The starting design was a nanobody bound, in its predicted complex, to a DUF2442 domain-containing protein from the Terrabacteria group.

Target sequence: MTISTSSDALAHPRAATVTVEASSLRVAVEDGREISVPLAWFDWLAKATDDQRRDFTLIGGGAGIWWEALDDGISVPRLFGLPEDI

Starting nanobody: QVQLQESGGGLVQAGGSLRLSCAASGNFSSLLVIGWYRQAPGKERELVASIPFGRSTKYADSVKGRFTISRDNAKNTVYLQMNSLKPEDTAVYYCAAQDSSSLTLSVHNEELYNYWGQGTQVTVSS

A model of the two together, with the target as the first chain:
Amino acid sequence: MTISTSSDALAHPRAATVTVEASSLRVAVEDGREISVPLAWFDWLAKATDDQRRDFTLIGGGAGIWWEALDDGISVPRLFGLPEDI
Amino acid sequence: QVQLQESGGGLVQAGGSLRLSCAASGNFSSLLVIGWYRQAPGKERELVASIPFGRSTKYADSVKGRFTISRDNAKNTVYLQMNSLKPEDTAVYYCAAQDSSSLTLSVHNEELYNYWGQGTQVTVSS
């Protein structure tokens, strides 16, 4: 397997591991970066039950994290502060 | 980045069927949520169906069991199959999509759909 770490991969991070903790969301991406953000940033997620919070899947090859029961999701590139023009 | 173009609208008798197509130019694989909205004369625009990439389809209650949204990544196209059409389905139908440009994605939040087609008219006669 060839792993690309080009500037495109850094500009378009793809989630590899997502962990929902008691008050934070931890996201590790395929290029090796990791970020932890408060659940409170996402009102719809902070209001959800623990079971709902853990019931997520990756969409768009990891460009998004989707909570099926909530019909909401999170953009992975935006978590890392990337501009919307990409 | 992405341009959306609807087709397949037209005039149909009540009980009939139409298939709408939404062709995307540009980076189709970047679209994370794609949906169909409709706007009837004098009414607010409403979500009809949505398909988050790789996840379960969602439908407005008024169309459940009659409409099916599907995505063909090889053709960069999203379809809305509309069966058992009723006069109240008469509207301009718009294709809309969300990519990763916003922090939050949502089926139900119209403001998060950043890309919109120009619309295609569907008219259902009794």

Positions are numbered sequentially along each chain, without an antibody numbering scheme. The nanobody's CDR3 ran alongside the target strand from D71 to S75, pairing backbone to backbone through L103, L105 and V107. Its CDR2 faced the target's G60, W66 and E68, while CDR1 touched I59, A63 and W66. All structures and outcomes here were computed, and none was confirmed by experiment. Each trial was compared with the parent, the best design up to that point.

Trial 1 made two CDR3 replacements, L to T at position 105 and V to R at position 107. L105 had packed against the target's W66, G73 and I74, and V107 against W66 and D71. Predicted affinity decreased sharply. R107 formed salt bridges with E68 and D71, but T105 no longer reached I74, and the binder's K58 lost its bridge to E68. The smaller, more polar threonine may have given up more than the arginine could repay.

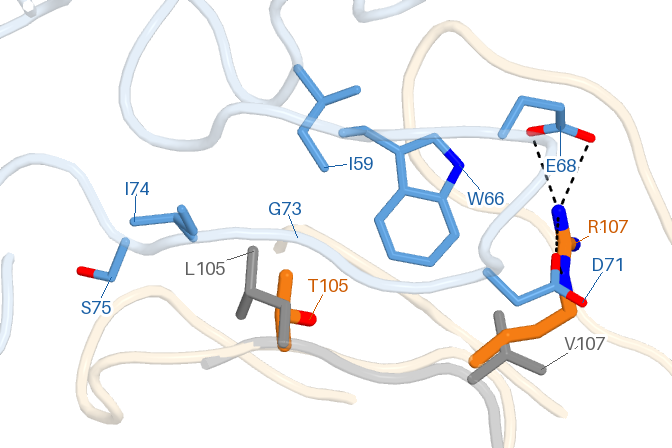
L to T at position 105 and V to R at position 107 near the target's W66, E68, D71 and I74, with old side chains gray, new ones orange and target residues blue. In every panel, a dashed line is a polar contact in that particular model; only those that persist from model to model count as bonds in the text.

Trial 2 changed S to R at position 56 in CDR2 and S to H at position 106 in CDR3. These serines had hydrogen-bonded to the target's E68 and D72, respectively. The result was a large decrease in predicted affinity. H106 kept the bond to D72, whereas R56 merely rested against E68 without a salt bridge. The binder also lost packing at V33 and V107, suggesting that the bulkier residues disturbed the fit.

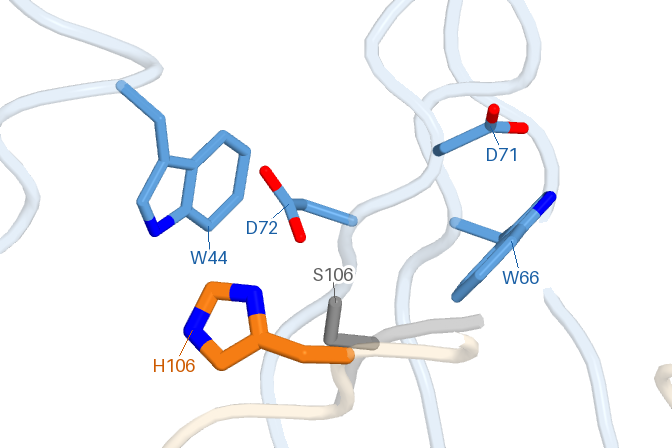
S to H at position 106, with the target's W44, D71 and D72.

Trial 3 combined S to D at position 100, L to W at position 105 and S to P at position 106. S100 had touched the target's P77 and bonded through its backbone to S75, L105 had lain against W66 and I74, and S106 had bonded to D72. Predicted affinity fell steeply, and the complex could not be modelled reliably. Proline constrains the backbone and tryptophan needs room, so either might have disrupted the strand pairing.

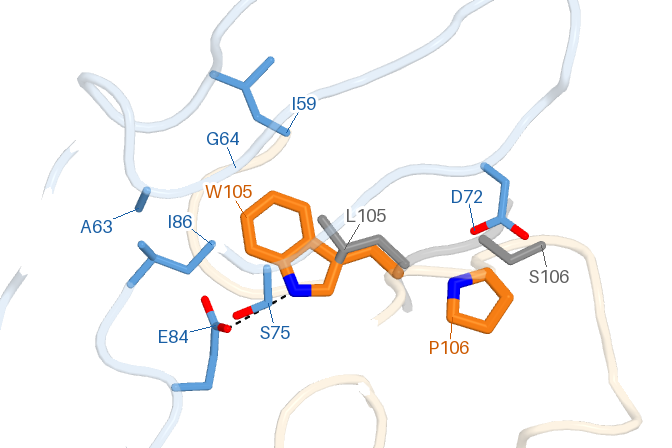
L to W at position 105 and S to P at position 106, with the target's I59, D72 and S75.

Trial 4 changed F to Q at position 53 and R to S at position 55, both in CDR2. F53 had packed on the target's G60, while R55 had lain across T57, I59 and W66 and formed a salt bridge with E68. Predicted affinity increased, and this design became the parent. Q53 stayed against G60 and added a hydrogen bond to its backbone, and S55 hydrogen-bonded to W66 and E68. Compact polar contacts may have suited this edge better than a long, flexible arginine, though the gain could have come from either replacement.

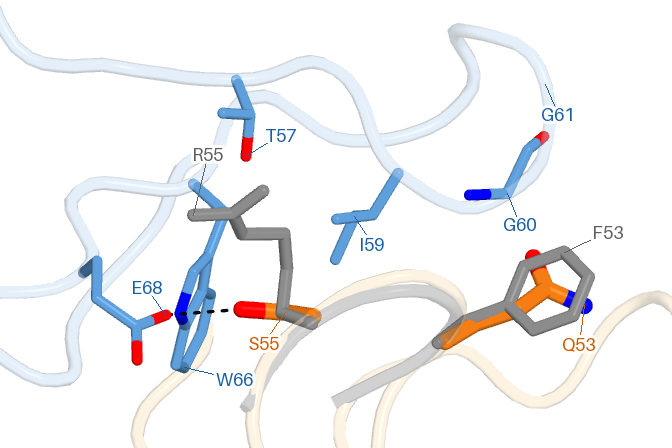
F to Q at position 53 and R to S at position 55, with the target's G60, W66 and E68.

Trial 5 tried L to R at position 105 and V to P at position 107, whose original residues had packed on the target's W66 and made backbone bonds to G73 and D71, respectively. A large decrease in predicted affinity followed, with no dependable binding geometry. Arginine would bring charge into a hydrophobic patch, and proline lacks the amide hydrogen used in strand pairing, so both were plausible causes.

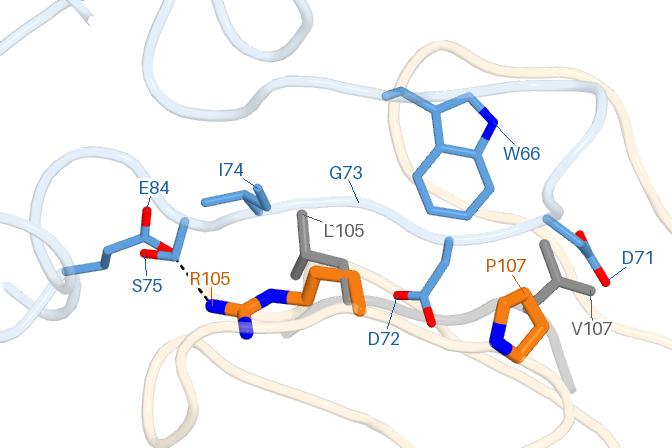
L to R at position 105 and V to P at position 107, with the target's W66, D71 and G73.

Trial 6 changed S to I at position 100, beside the target's S75 and P77, and S to G at position 106, the hydrogen-bond partner of D72. Predicted affinity decreased greatly. I100 preserved the serine's contacts, but G106 only grazed D71 and D72. Losing the hydroxyl and loosening the backbone probably contributed.

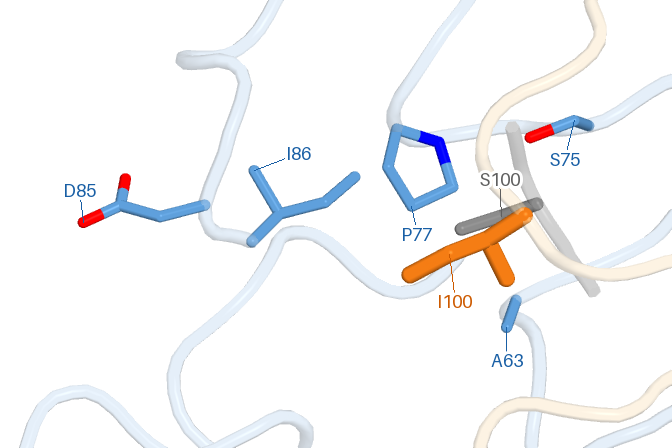
S to I at position 100, with the target's A63, S75 and P77.

Trial 7 introduced S to D at position 55, S to L at position 101 and V to K at position 107. S55 had bonded to the target's W66 and E68, the backbone of S101 to R78, and V107 had packed on W66 and D71. Predicted affinity dropped far below the parent's, and the nanobody's placement became uncertain. Repulsion between D55 and E68 was one possible cause.

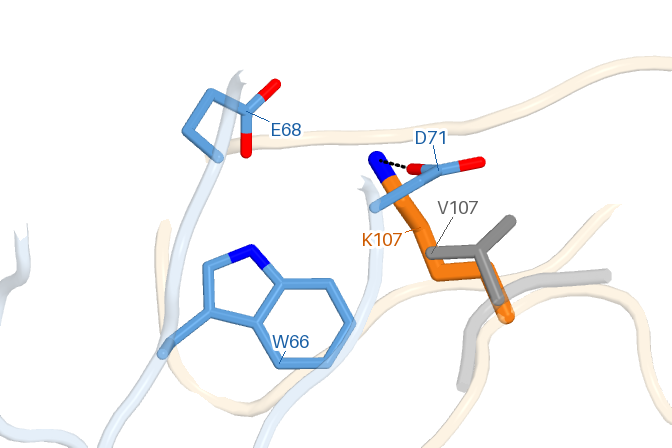
V to K at position 107, with the target's W66, E68 and D71.

Trial 8 changed P to Y at position 52, S to T at position 100 and L to W at position 103. P52 had touched the target's W66, S100 had contacted S75 and P77, and L103 had nestled among F42, R78 and L79. The decrease in predicted affinity was large. Y52 gained a hydrogen bond to E68 as the binder's S55 lost its own, T100 lost the backbone bond to S75, and W103 packed on W41 instead of F42. With L105 also leaving I74, the larger side chains seemed to have displaced useful contacts.

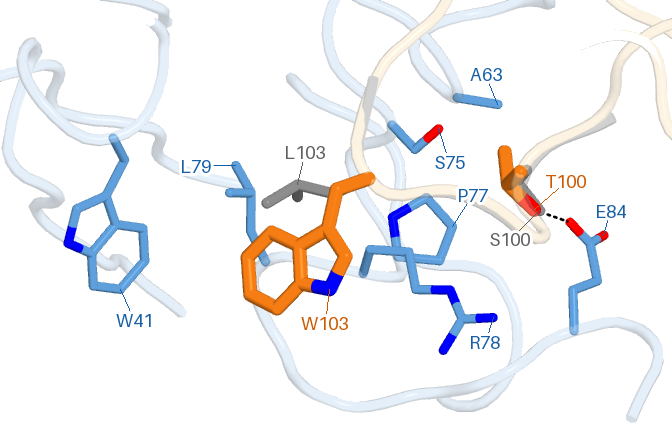
L to W at position 103 and S to T at position 100, with the target's W41, S75, P77 and L79.

Trial 9 paired T to R at position 104 with S to G at position 106. T104 had packed on the target's W44, and S106 had bonded to D72. Predicted affinity decreased. R104 stayed against W44 and formed a salt bridge with D72, while G106 made only faint contacts. The bridge apparently did not make up for the missing serine.

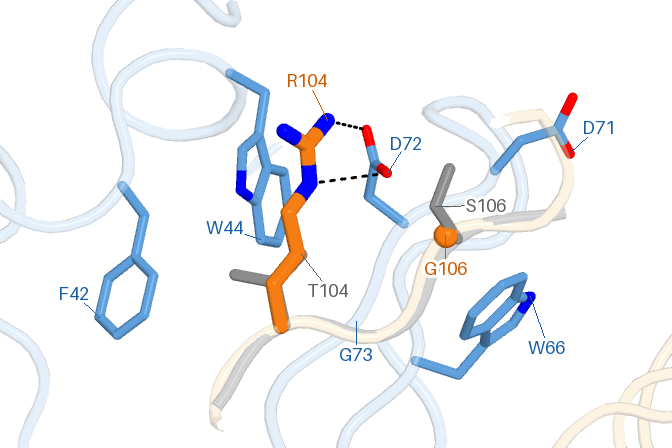
T to R at position 104 and S to G at position 106, with the target's W44 and D72.

Trial 10 changed L to M at position 32, where CDR1 touched the target's A63, and L to I at position 103, against F42, R78 and L79. Predicted affinity decreased substantially. M32 additionally reached I59, and I103 kept all of the leucine's partners, so the contacts did not explain the loss.

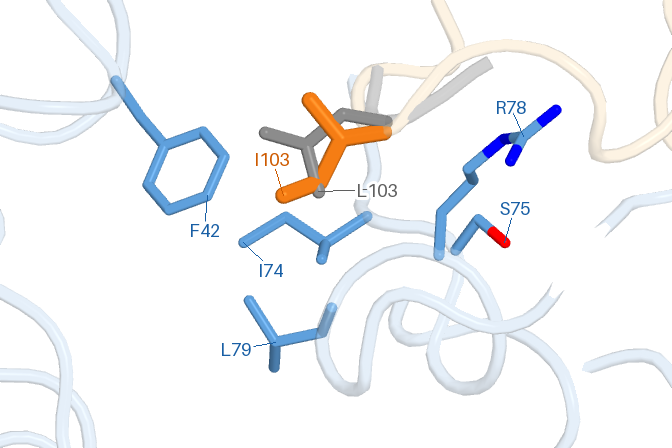
L to I at position 103, with the target's F42, R78 and L79.

Trial 11 made the replacements L to T at position 103 and L to V at position 105. The first leucine had packed on the target's F42, R78 and L79, the second on W66, G73 and I74. Predicted affinity was much lower, and no trustworthy arrangement of the complex emerged. Shortening both side chains probably left these hydrophobic surfaces poorly covered.

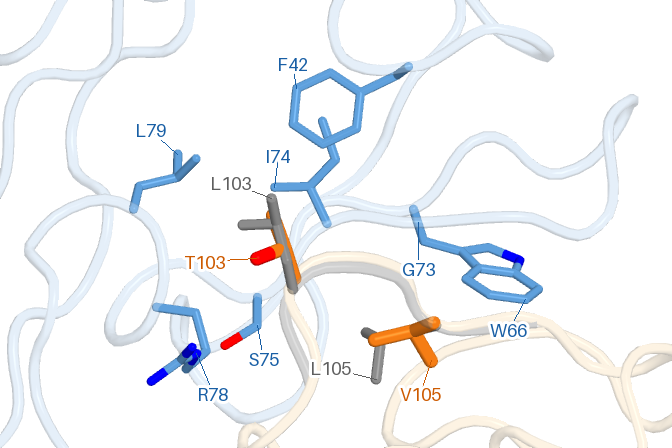
L to T at position 103 and L to V at position 105, with the target's F42, W66, I74 and L79.

Trial 12 combined Q to F at position 53, L to G at position 103 and H to R at position 108. Q53 had bonded to the backbone of the target's G60, L103 had packed on F42, R78 and L79, and H108 had bonded to D71. Predicted affinity declined sharply, and the binding mode was unresolved. Since the starting design had accommodated F53, suspicion fell on CDR3, especially the removal of the side chain at 103.

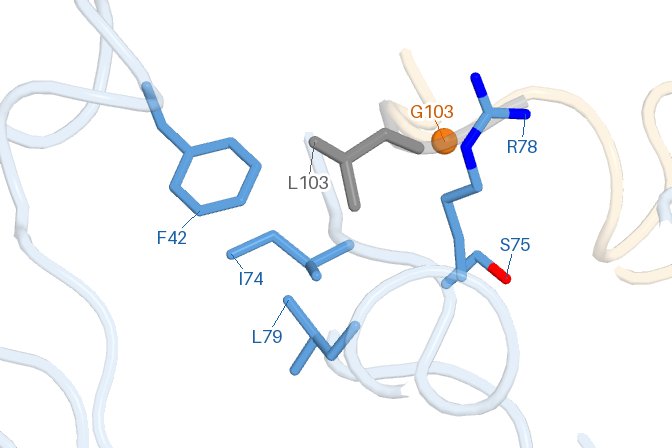
L to G at position 103, with the target's F42, R78 and L79.

Trial 13 changed S to R at position 100, T to S at position 104 and L to F at position 105. The old residues had packed on the target's P77, W44 and the W66 and I74 patch, respectively. This brought a large decrease in predicted affinity. F105 extended its contacts to I59 and G64, but R100 lost the backbone bond to S75, S104 traded W44 for F42, and the binder's V33 left W66. Broader packing at one position may have come at the expense of its neighbors.

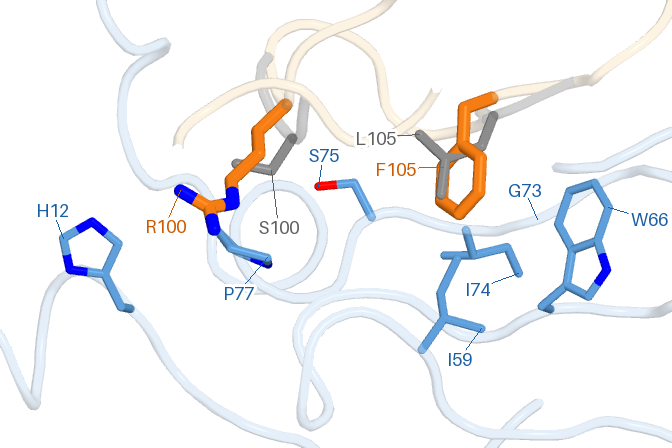
L to F at position 105 and S to R at position 100, with the target's I59, W66, S75 and P77.

Trial 14 tried L to T at position 32, against the target's A63, with T to R at position 104, against W44. Predicted affinity went down markedly. R104 again bridged to D72, while T32 scarcely reached I59 or A63, and packing was lost at the binder's V33 and V107. Weaker support from CDR1 may have contributed, although arginine at 104 could itself have been unfavorable.

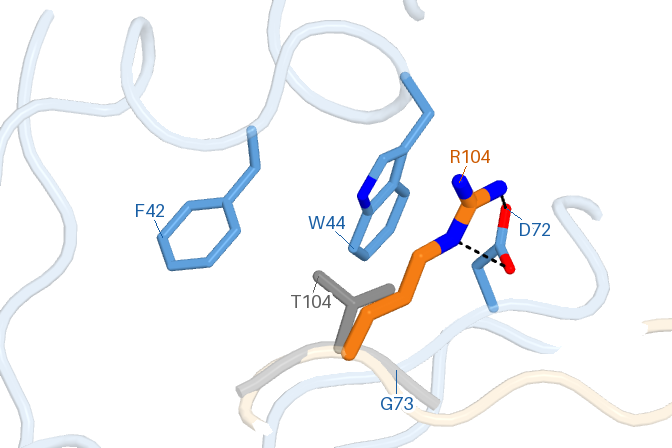
T to R at position 104, with the target's F42, W44 and D72.

Trial 15 changed Q to T at position 53 and H to N at position 108. Q53 had packed on and hydrogen-bonded to the target's G60, and H108 had done the same with D71. There was a decrease in predicted affinity. Both new residues lost the hydrogen bonds and only brushed the target, probably because they were too short.

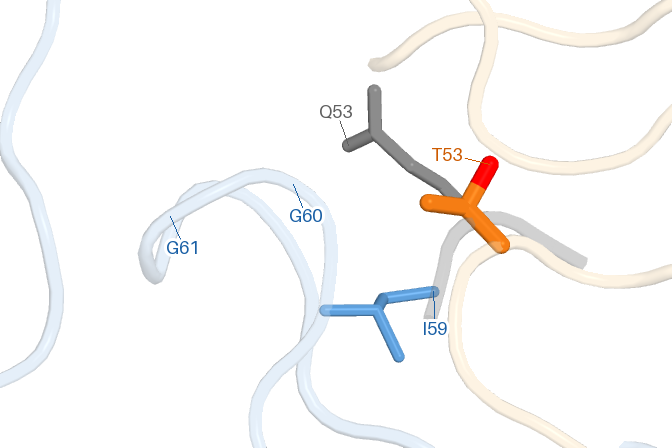
Q to T at position 53, with the target's I59, G60 and G61.

Trial 16 made the replacements S to D at position 56 and S to L at position 101. S56 had bonded to the target's E68, and the backbone of S101 to R78. Predicted affinity decreased by a wide margin. L101 kept its backbone bond, but D56 placed a negative charge beside E68, and the binder's Q53 lost its bond to G60. Charge repulsion was a likely cause.

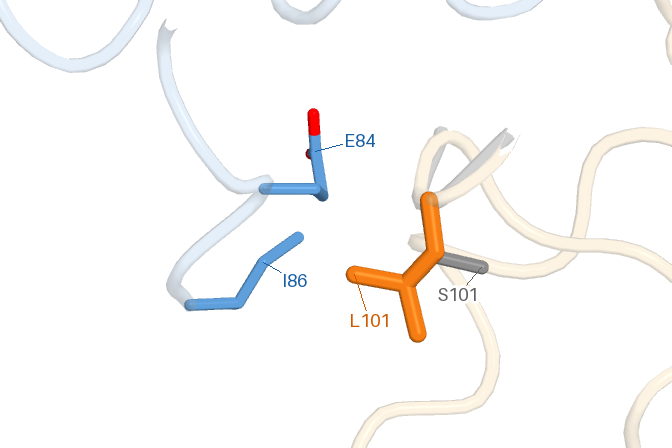
S to L at position 101, with the target's E84 and I86.

Trial 17 combined Q to W at position 53, L to Y at position 103 and V to R at position 107. Q53 had bonded to the target's G60, L103 had packed on F42, R78 and L79, and V107 on W66 and D71. Predicted affinity increased, and all three replacements were carried forward. W53 packed on G60 and bonded to it backbone to backbone, and Y103 retained the leucine's contacts. R107 kept the valine's contacts and added salt bridges with E68 and D71, though the binder's S56 lost its bond to E68. The same arginine had accompanied a loss in trial 1, so it may have paid off only with L105 intact or with these other changes.

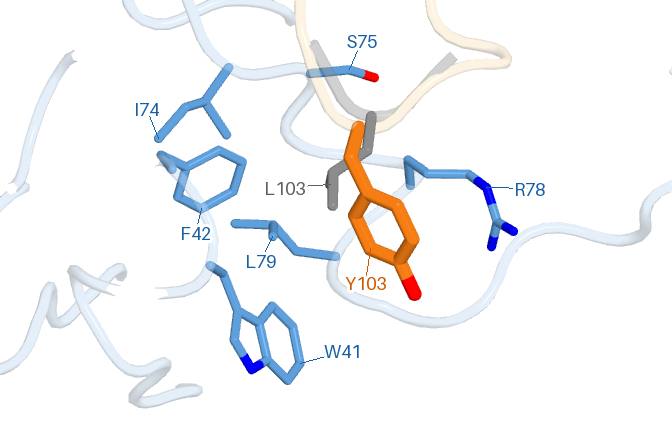
L to Y at position 103, with the target's F42, S75, R78 and L79.

This last design was the best overall, with a confidently modelled interface and higher predicted affinity than the start. It differed from the starting nanobody by carrying W53, S55, Y103 and R107.

Final nanobody: QVQLQESGGGLVQAGGSLRLSCAASGNFSSLLVIGWYRQAPGKERELVASIPWGSSTKYADSVKGRFTISRDNAKNTVYLQMNSLKPEDTAVYYCAAQDSSSYTLSRHNEELYNYWGQGTQVTVSS

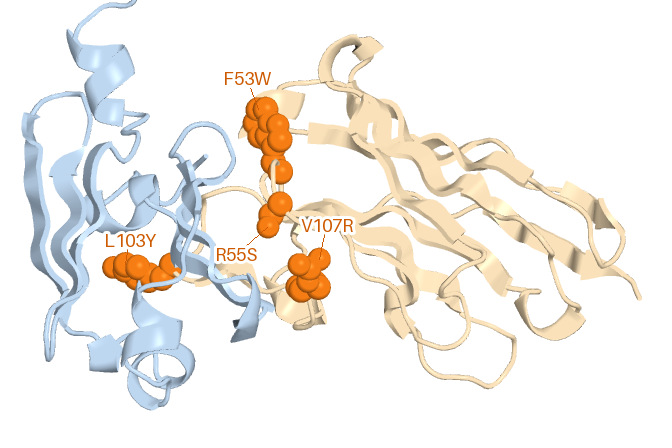
The final complex, with the target pale blue, the binder pale orange and side chains that differ from the start as orange spheres.

For this target, the predictions favored a CDR3 whose positions 103, 105 and 107 paired backbone to backbone with the target's S75, G73 and D71. The preferred side chains were tyrosine or leucine at 103 against F42, R78 and L79, leucine at 105 against W66 and I74, and valine or arginine at 107, where arginine could also engage E68 and D71. Around that core, they favored keeping S100, T104, S106 and H108, which contacted the target's P77, W44, D72 and D71, respectively. Support came from the binder's L32 on A63, a side chain at 53 large enough to lie on G60, and serine at 55 bonding to E68.

The predictions disfavored designs with acidic residues near the target's E68, proline or glycine in the paired stretch of CDR3, shortened side chains at 103, or any tested replacement of L105. Added salt bridges or wider packing did not reliably help when existing contacts were lost. Because every trial changed several residues, these preferences were inferred from combinations and remain untested one at a time.